Side-chain swaps in a nanobody against a cyanobacterial nucleotidyltransferase domain

The starting design is a 124-residue nanobody modelled against a nucleotidyltransferase domain-containing protein from Cyanobacteriota. Its CDR3 loop lies against the target's N-terminal helix and C-terminal tail, with CDR1 and CDR2 making contacts alongside.

Target sequence: MPSTQPRRKLLTILTPLREYLQQEYQERLDRIILFGSHARDEATDTSDIDVLIVLEDPVNASEELRRTSQFIAQLCLDHNLLISRLFMGRSRFETENSPLLRNIRSDGIVL

Starting nanobody: QVQLQESGGGLVQPGGSLRLSCAASGFTLSGYLMSWVRQAPEKGLEWVSTISSLGGRTYYKDSVKGRFTVSRDNAKNTLYLQMNSLKPEDAAQYYCARVIFWNIKTGNPDIDLRGQGTQVTVSS

Structure prediction before any mutation:
Amino acid sequence: MPSTQPRRKLLTILTPLREYLQQEYQERLDRIILFGSHARDEATDTSDIDVLIVLEDPVNASEELRRTSQFIAQLCLDHNLLISRLFMGRSRFETENSPLLRNIRSDGIVL
Amino acid sequence: QVQLQESGGGLVQPGGSLRLSCAASGFTLSGYLMSWVRQAPEKGLEWVSTISSLGGRTYYKDSVKGRFTVSRDNAKNTLYLQMNSLKPEDAAQYYCARVIFWNIKTGNPDIDLRGQGTQVTVSS
């Protein structure tokens, strides 16, 4: 029951985000994964929407954050929400054995 | 109009193979996460496989891993499911589905479009 309300809210944000990222990155875009409290159905009204964006190698995360900053800022403003985005390359995502990435690989929601 | 059309089902013996096809029309398949789901009589919809929008990542229900292979040909706007070593428990109506979200933990896809399906029957 409670899980359907957060999912409807998420669709209004994540659908335009997915479409933007697909247009911006095309074949470079490997995956978009929602993680954190929203993926675990534990989010509050103040929780960030945590999104991992996996691109084909090589990836400079600072460049990709800068490239997407205007779109993300406008999307957050339009919906009065916060999006926390993390960029990484496919090889790092598939091989790094950190607690964060293990949780994302096991519990994330793929877009 | 936007639609998905499955084909390639039929009757096979246990241990046999089938290749299912799913043709998309009215939209471009390449932009979407896609799944195969199935439904046996008097059962709910069961997730079988998911493939990423460009085909680089594939995911399978445990009971079909190693036997089924999902693939896509985005130039032909078509999704495929190669099913090998078929078992009686694989008999079902198979649907391809356009997916908004795919939950890794549960395997459940959030489906916004599916076709009419194609029947797979494994002989007794």

Every structure here is computed, and every verdict on binding comes from a prediction about the interface, not a measurement. Residues are numbered sequentially along each chain, not by an antibody scheme.

In CDR3, the binder's Phe101 nestles among target Arg7, Leu11, Leu14, Ile109 and Leu111. Binder Trp102 and Ile104 form backbone hydrogen bonds with target Val110 and Gly108, respectively, and binder Asp110 makes a salt bridge with target Arg7. Leu33 in CDR1 rests on the target's tail, while Arg57 in CDR2 meets a patch of mixed charge. Each variant is compared with its parent, the best design up to that point.

The first variant combines R57D and W102I, and is predicted to bind far worse. In the parent, binder Arg57 pairs with target Glu94 while lying near the like charges of Arg31 and Arg90, and binder Trp102 covers target Val110. The swaps reverse a charge and remove a large ring together. The variant cannot be placed reliably on the target, and the blame cannot be divided.

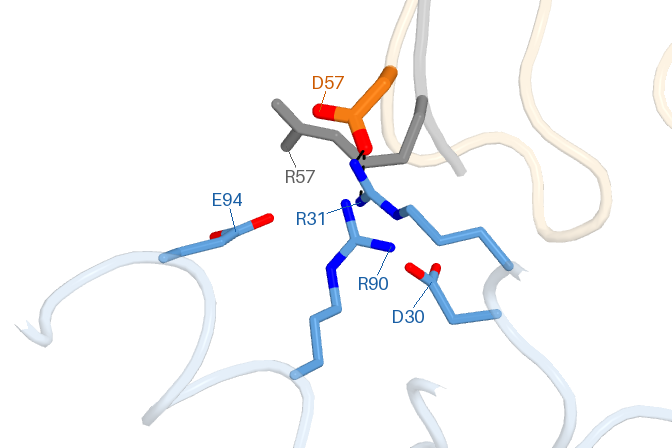
R57D beside target Asp30, Arg31, Arg90 and Glu94, with the old side chain in gray, the new one in orange and target residues in blue. These views use one predicted model apiece and draw its polar contacts as dashes; only those that persist from model to model count as bonds in the text.

W102D on its own is predicted to diminish binding. Aspartate could in principle keep the backbone hydrogen bond to target Val110, but it puts a small, charged group where a broad ring meets a nonpolar side chain. No dependable pose emerges, so lost hydrophobic packing is only a likely explanation.

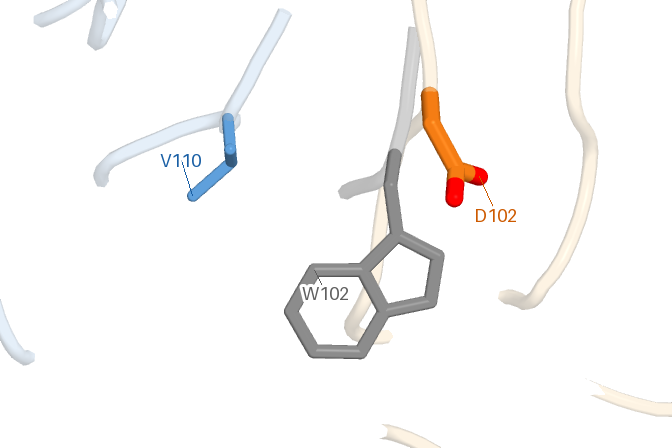
W102D beside target Val110.

With K105H, predicted binding is reduced. Lys105 in CDR3 lies against target Asp107, where a long, flexible, positive side chain is a natural match. Histidine is shorter and mostly neutral and may suit that acidic neighbour less, though its placement is uncertain.

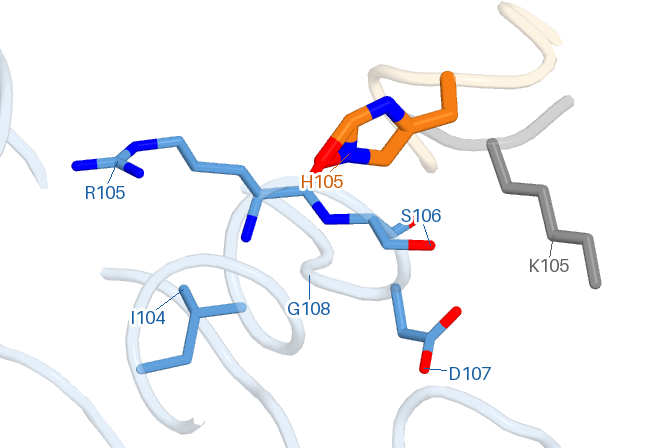
K105H with target Ile104, Arg105, Ser106, Asp107 and Gly108.

Pairing S53V with K105R is predicted to be damaging. Ser53 in CDR2 only grazes target Gln22, and valine replaces its hydroxyl with nonpolar bulk. Arginine preserves the positive charge that the parent holds near target Asp107, but has a broader tip. With no trustworthy model of the complex, either swap could be responsible.

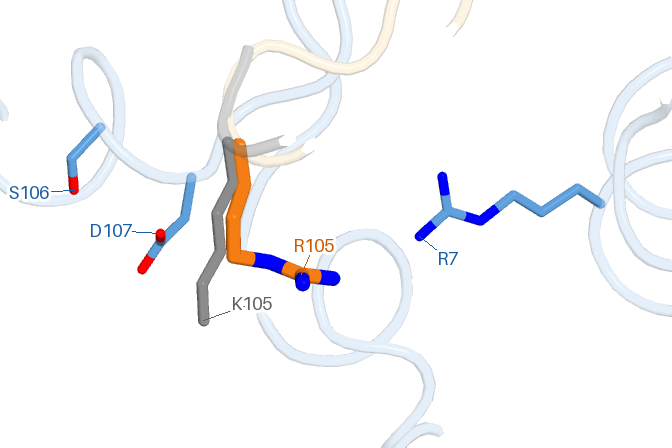
K105R with target Arg7, Ser106 and Asp107.

The variant carrying F101Y and W102L is predicted to bind worse. Binder Phe101 has largely hydrophobic surroundings, where a tyrosine hydroxyl might be buried without a partner. Leucine, meanwhile, offers target Val110 less surface than tryptophan does. Both costs are plausible, but the pose is too uncertain to show either.

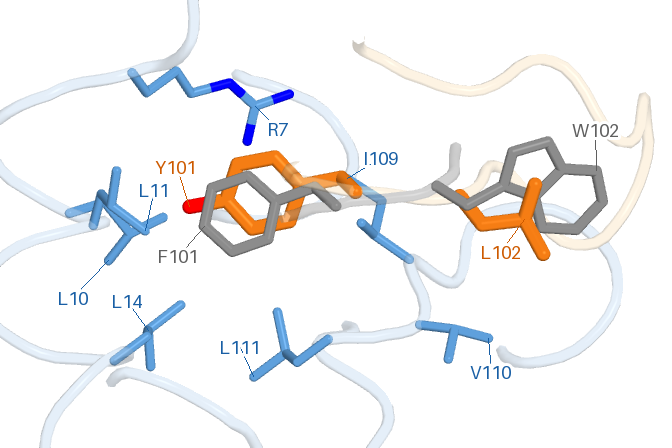
F101Y and W102L among target Arg7, Leu11, Leu14, Ile109, Val110 and Leu111.

Together, G55A and I100F are predicted to boost binding. Gly55 in CDR2 has no consistent contact, whereas alanine brushes target Leu29 and Asp30. In CDR3, phenylalanine rests on target Leu11 just as isoleucine does. Binder Leu54 also gains contact with target Arg31, while binder Gly31 loses its backbone hydrogen bond to target Gln22. Added nonpolar surface may help, although this comparison credits neither swap alone. Both pass into the new parent.

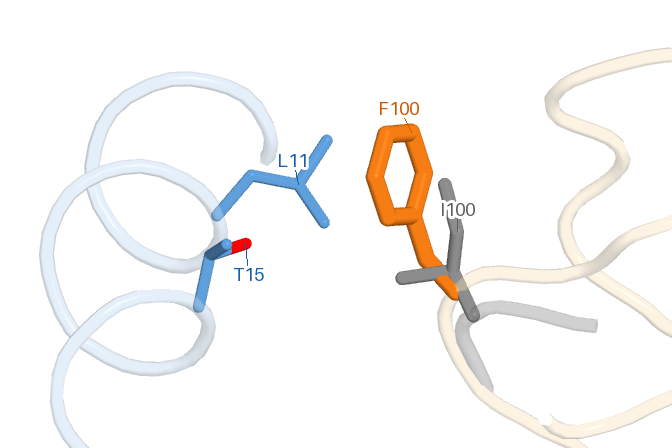
I100F beside target Leu11 and Thr15.

Predicted binding is reduced when R57S is combined with I104L. Serine cannot reproduce the salt bridges that binder Arg57 now makes with target Asp30 and Glu94. Binder Ile104 fits against target Ser106, Gly108 and Val110, and leucine, although the same size, branches at a different carbon. The variant has no reliable pose, which leaves the cause open.

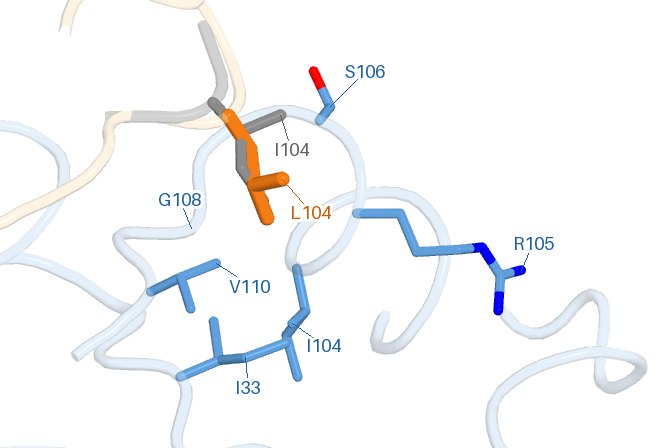
Binder swap I104L among the target's Ile33, Ile104, Arg105, Ser106, Gly108 and Val110.

D110E is predicted to diminish binding. The parent's Asp110, in CDR3, forms a salt bridge with target Arg7. Glutamate carries the same charge one methylene farther out, which suggests that reach matters as well as charge, although the new geometry cannot be modelled with confidence.

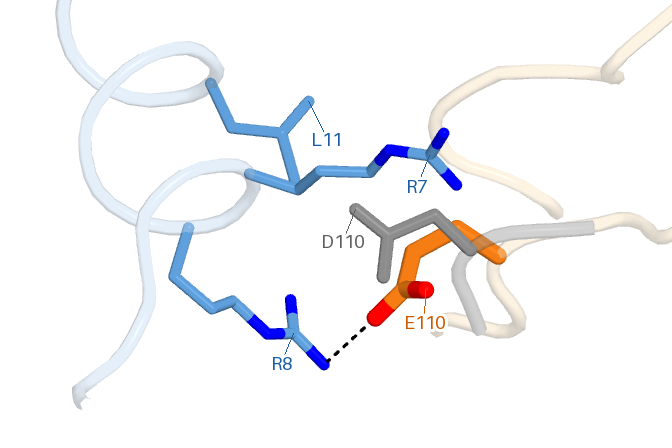
D110E with target Arg7, Arg8 and Leu11.

With N103S, predicted binding is improved. Asparagine and serine both make only glancing contact with target Gly108 and Ile109, so the local contacts do not explain the gain. The changes lie elsewhere in CDR3: Phe101 regains contact with target Arg7, Pro109 meets target Met1, and Asp110 settles against target Arg8. A smaller side chain may let the loop seat differently. Ser103 is carried forward.

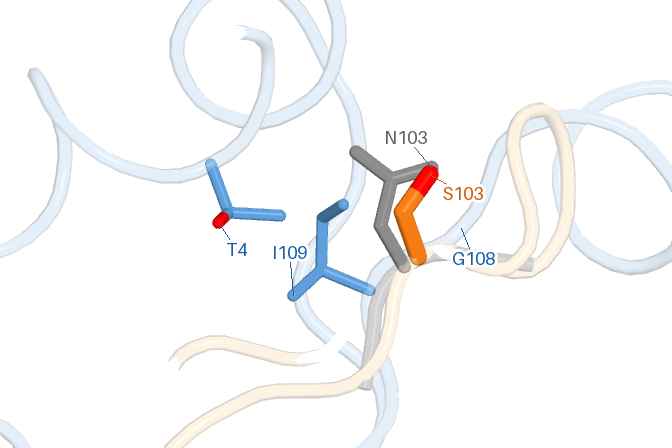
N103S with target Thr4, Gly108 and Ile109.

Combining W102V and D110Y is predicted to be severely damaging. In this parent, binder Asp110 makes its salt bridge with target Arg8, a pairing that neutral tyrosine cannot supply. Valine also removes much of the surface that binder Trp102 presents to target Val110. Two CDR3 contacts are thus probably weakened at once, though no credible pose is available to check.

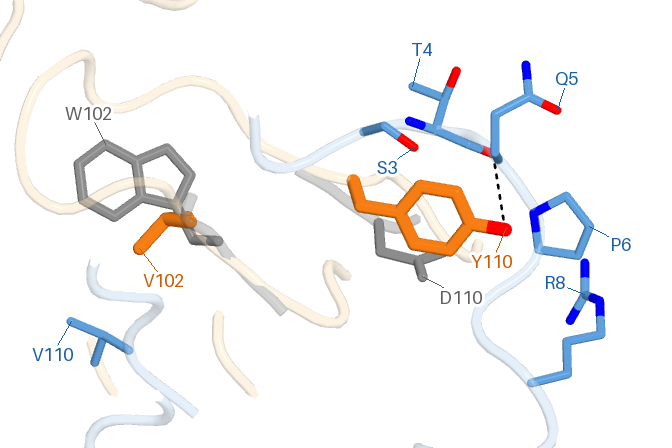
D110Y and W102V with target Thr4, Gln5, Pro6, Arg8 and Val110.

A variant with F101G and S103T is predicted to bind much worse. Glycine merely skims target Leu11, Ile109 and Val110, giving up the phenyl ring's extensive packing, while threonine stays peripheral, as serine is. Binder Leu33 also loses contact with target Val110, and binder Lys105 loses a backbone hydrogen bond to target Ser106. The missing ring is the likelier cause, although the swaps are not separated.

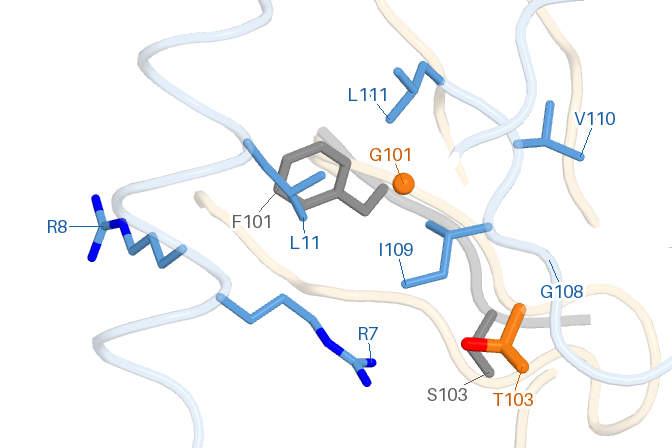
F101G and S103T among target Arg7, Leu11, Gly108, Ile109, Val110 and Leu111.

S103A with I104V is predicted to diminish binding sharply. Alanine keeps serine's faint contact with target Gly108 and Ile109. Valine retains the backbone hydrogen bond to target Gly108 but, one carbon smaller than isoleucine, no longer presses against target Arg105 or Val110. That lost packing may matter, as may the missing serine hydroxyl.

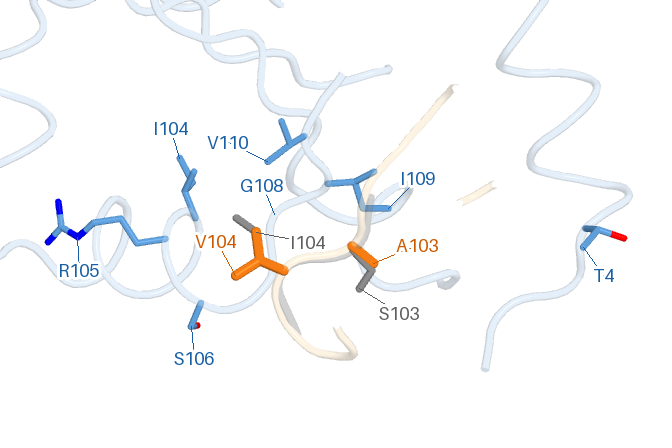
I104V and S103A with target Arg105, Ser106, Gly108, Ile109 and Val110.

The D110R variant is predicted to bind worse. Its arginine lies against target Pro6, and the salt bridge to target Arg8 is gone. Binder Phe100 and Ile111 also lose their contacts with that arginine, and binder Phe101 parts from target Arg7. A positive side chain seems poorly suited to this basic stretch of helix.

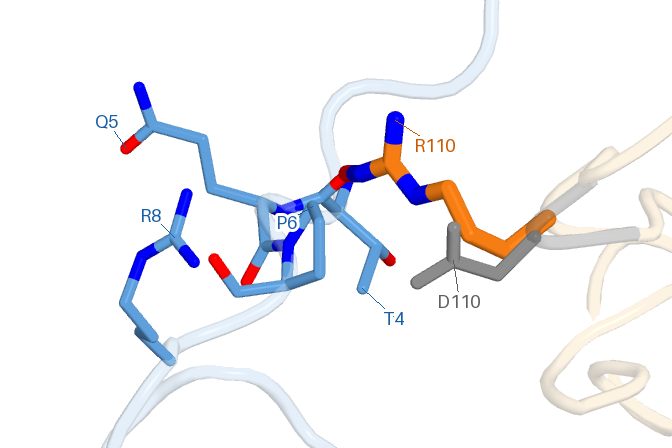
D110R with target Thr4, Gln5, Pro6 and Arg8.

R57V is predicted to boost binding greatly. Binder Arg57 forms salt bridges with target Asp30 and Glu94, but also sits close to the positive target Arg31 and Arg90. Valine gives up both attraction and repulsion and simply leans on Arg31. Binder Leu54 trades target Arg31 and Ile32 for Gln26, binder Ala55 settles onto target Asp30, and binder Gly31 recovers its hydrogen bond to target Gln22. The salt bridges may not repay the cost of crowding like charges and stripping them of water. Val57 joins the parent.

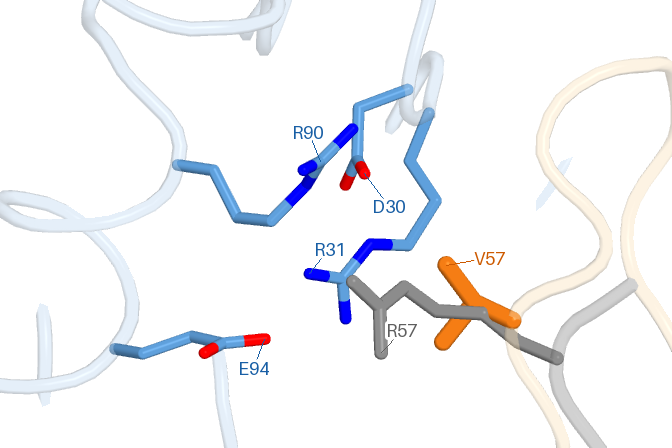
R57V with target Asp30, Arg31, Arg90 and Glu94.

Y32W leaves predicted binding essentially unchanged. Either ring at this CDR1 position makes only slight contact with target Arg18, so the larger one apparently finds nothing more to engage. The parent keeps Tyr32.

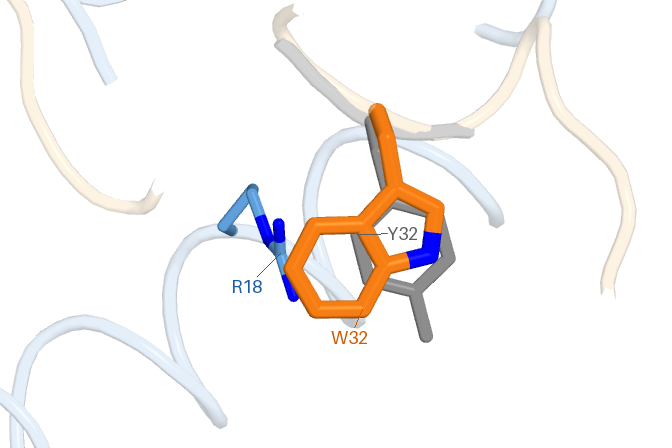
Y32W beside target Arg18.

With V57D, predicted binding is greatly reduced. Aspartate replaces valine's packing with salt bridges to target Arg31 and Arg90, but lands near the like charge of target Asp30. Binder Gly31 and Ser53 lose their hydrogen bonds to target Gln22, and binder Leu33 comes away from target Leu111. Either charge at position 57 meets a repelling neighbour, which plausibly explains why valine fares better than both.

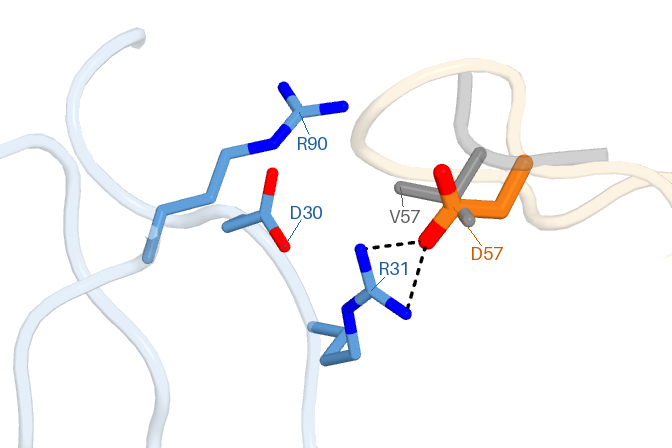
V57D with target Asp30, Arg31 and Arg90.

F100I is predicted to be tolerated, with little change either way. Isoleucine keeps the contact with target Leu11 while dropping phenylalanine's contact with target Arg8, so the ring appears dispensable here. This hints that Ala55 contributes to the earlier joint gain, though the background has since changed. Phe100 stays in the parent.

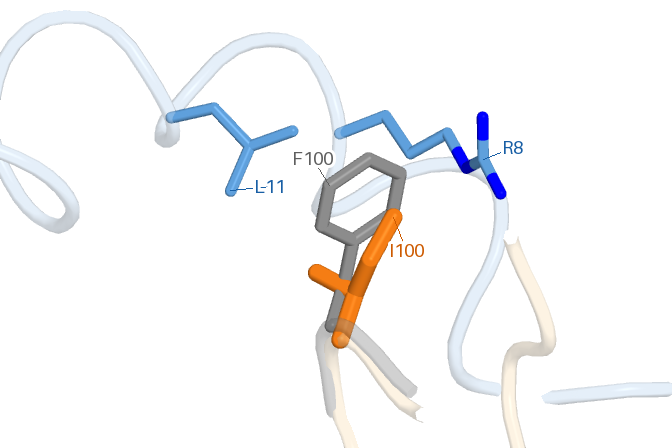
F100I beside target Arg8 and Leu11.

Y59R is predicted to be highly damaging. Tyr59 in CDR2 does two jobs, hydrogen bonding to target Arg31 and resting against target Val110. Arginine removes the ring and would bring a positive charge toward Arg31. Either could hurt, but the variant yields no convincing pose.

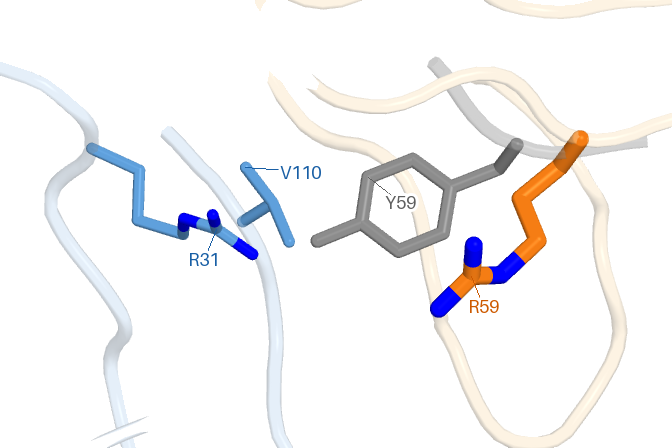
Y59R with target Arg31 and Val110.

L33I is predicted to diminish binding. Both isomers at this CDR1 position contact target Val110 and Leu111, and binder Phe100 even gains a contact with target Arg18. The contacts do not account for the loss, though branching closer to the backbone may subtly alter the fit.

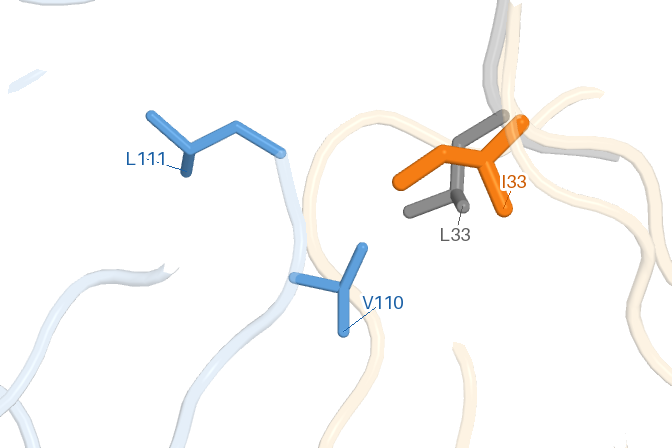
L33I beside target Val110 and Leu111.

The best design overall carries G55A, R57V, I100F and N103S. It is predicted to bind far better than the start, and its interface is modelled with confidence.

Final nanobody: QVQLQESGGGLVQPGGSLRLSCAASGFTLSGYLMSWVRQAPEKGLEWVSTISSLAGVTYYKDSVKGRFTVSRDNAKNTLYLQMNSLKPEDAAQYYCARVFFWSIKTGNPDIDLRGQGTQVTVSS

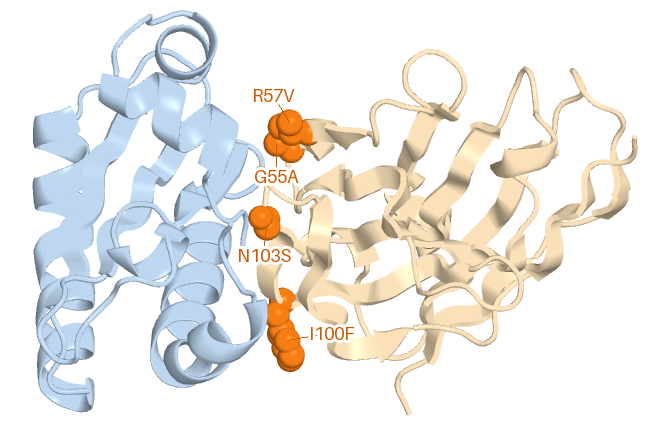
The whole final complex, with the target in pale blue, the binder in pale orange and the side chains that differ from the start as orange spheres.

Against this target, the predictions favor a CDR3 that combines hydrophobic packing with backbone hydrogen bonds along the C-terminal residues. Binder Phe101 bridges the target's helix and tail, Trp102 covers target Val110, and binder Ile104 spans target Arg105 to Val110. Every variant that alters these three is predicted to bind worse, although most carry a second swap. Elsewhere in CDR3, the predictions favor serine over asparagine at 103, lysine at 105, and the short, acidic aspartate at 110 facing the helix's arginines. Binder position 100 accepts either phenylalanine or isoleucine.

In the other loops, the predictions favor a compact, nonpolar valine at 57, tyrosine at 59 and leucine at 33, with alanine at 55 a possible help and either tyrosine or tryptophan acceptable at 32. They argue against placing either charge at 57, even when it makes salt bridges, and against shrinking the hydrophobic core of CDR3. They also warn against assuming that a close relative, such as glutamate for aspartate or isoleucine for leucine, will fit equally well.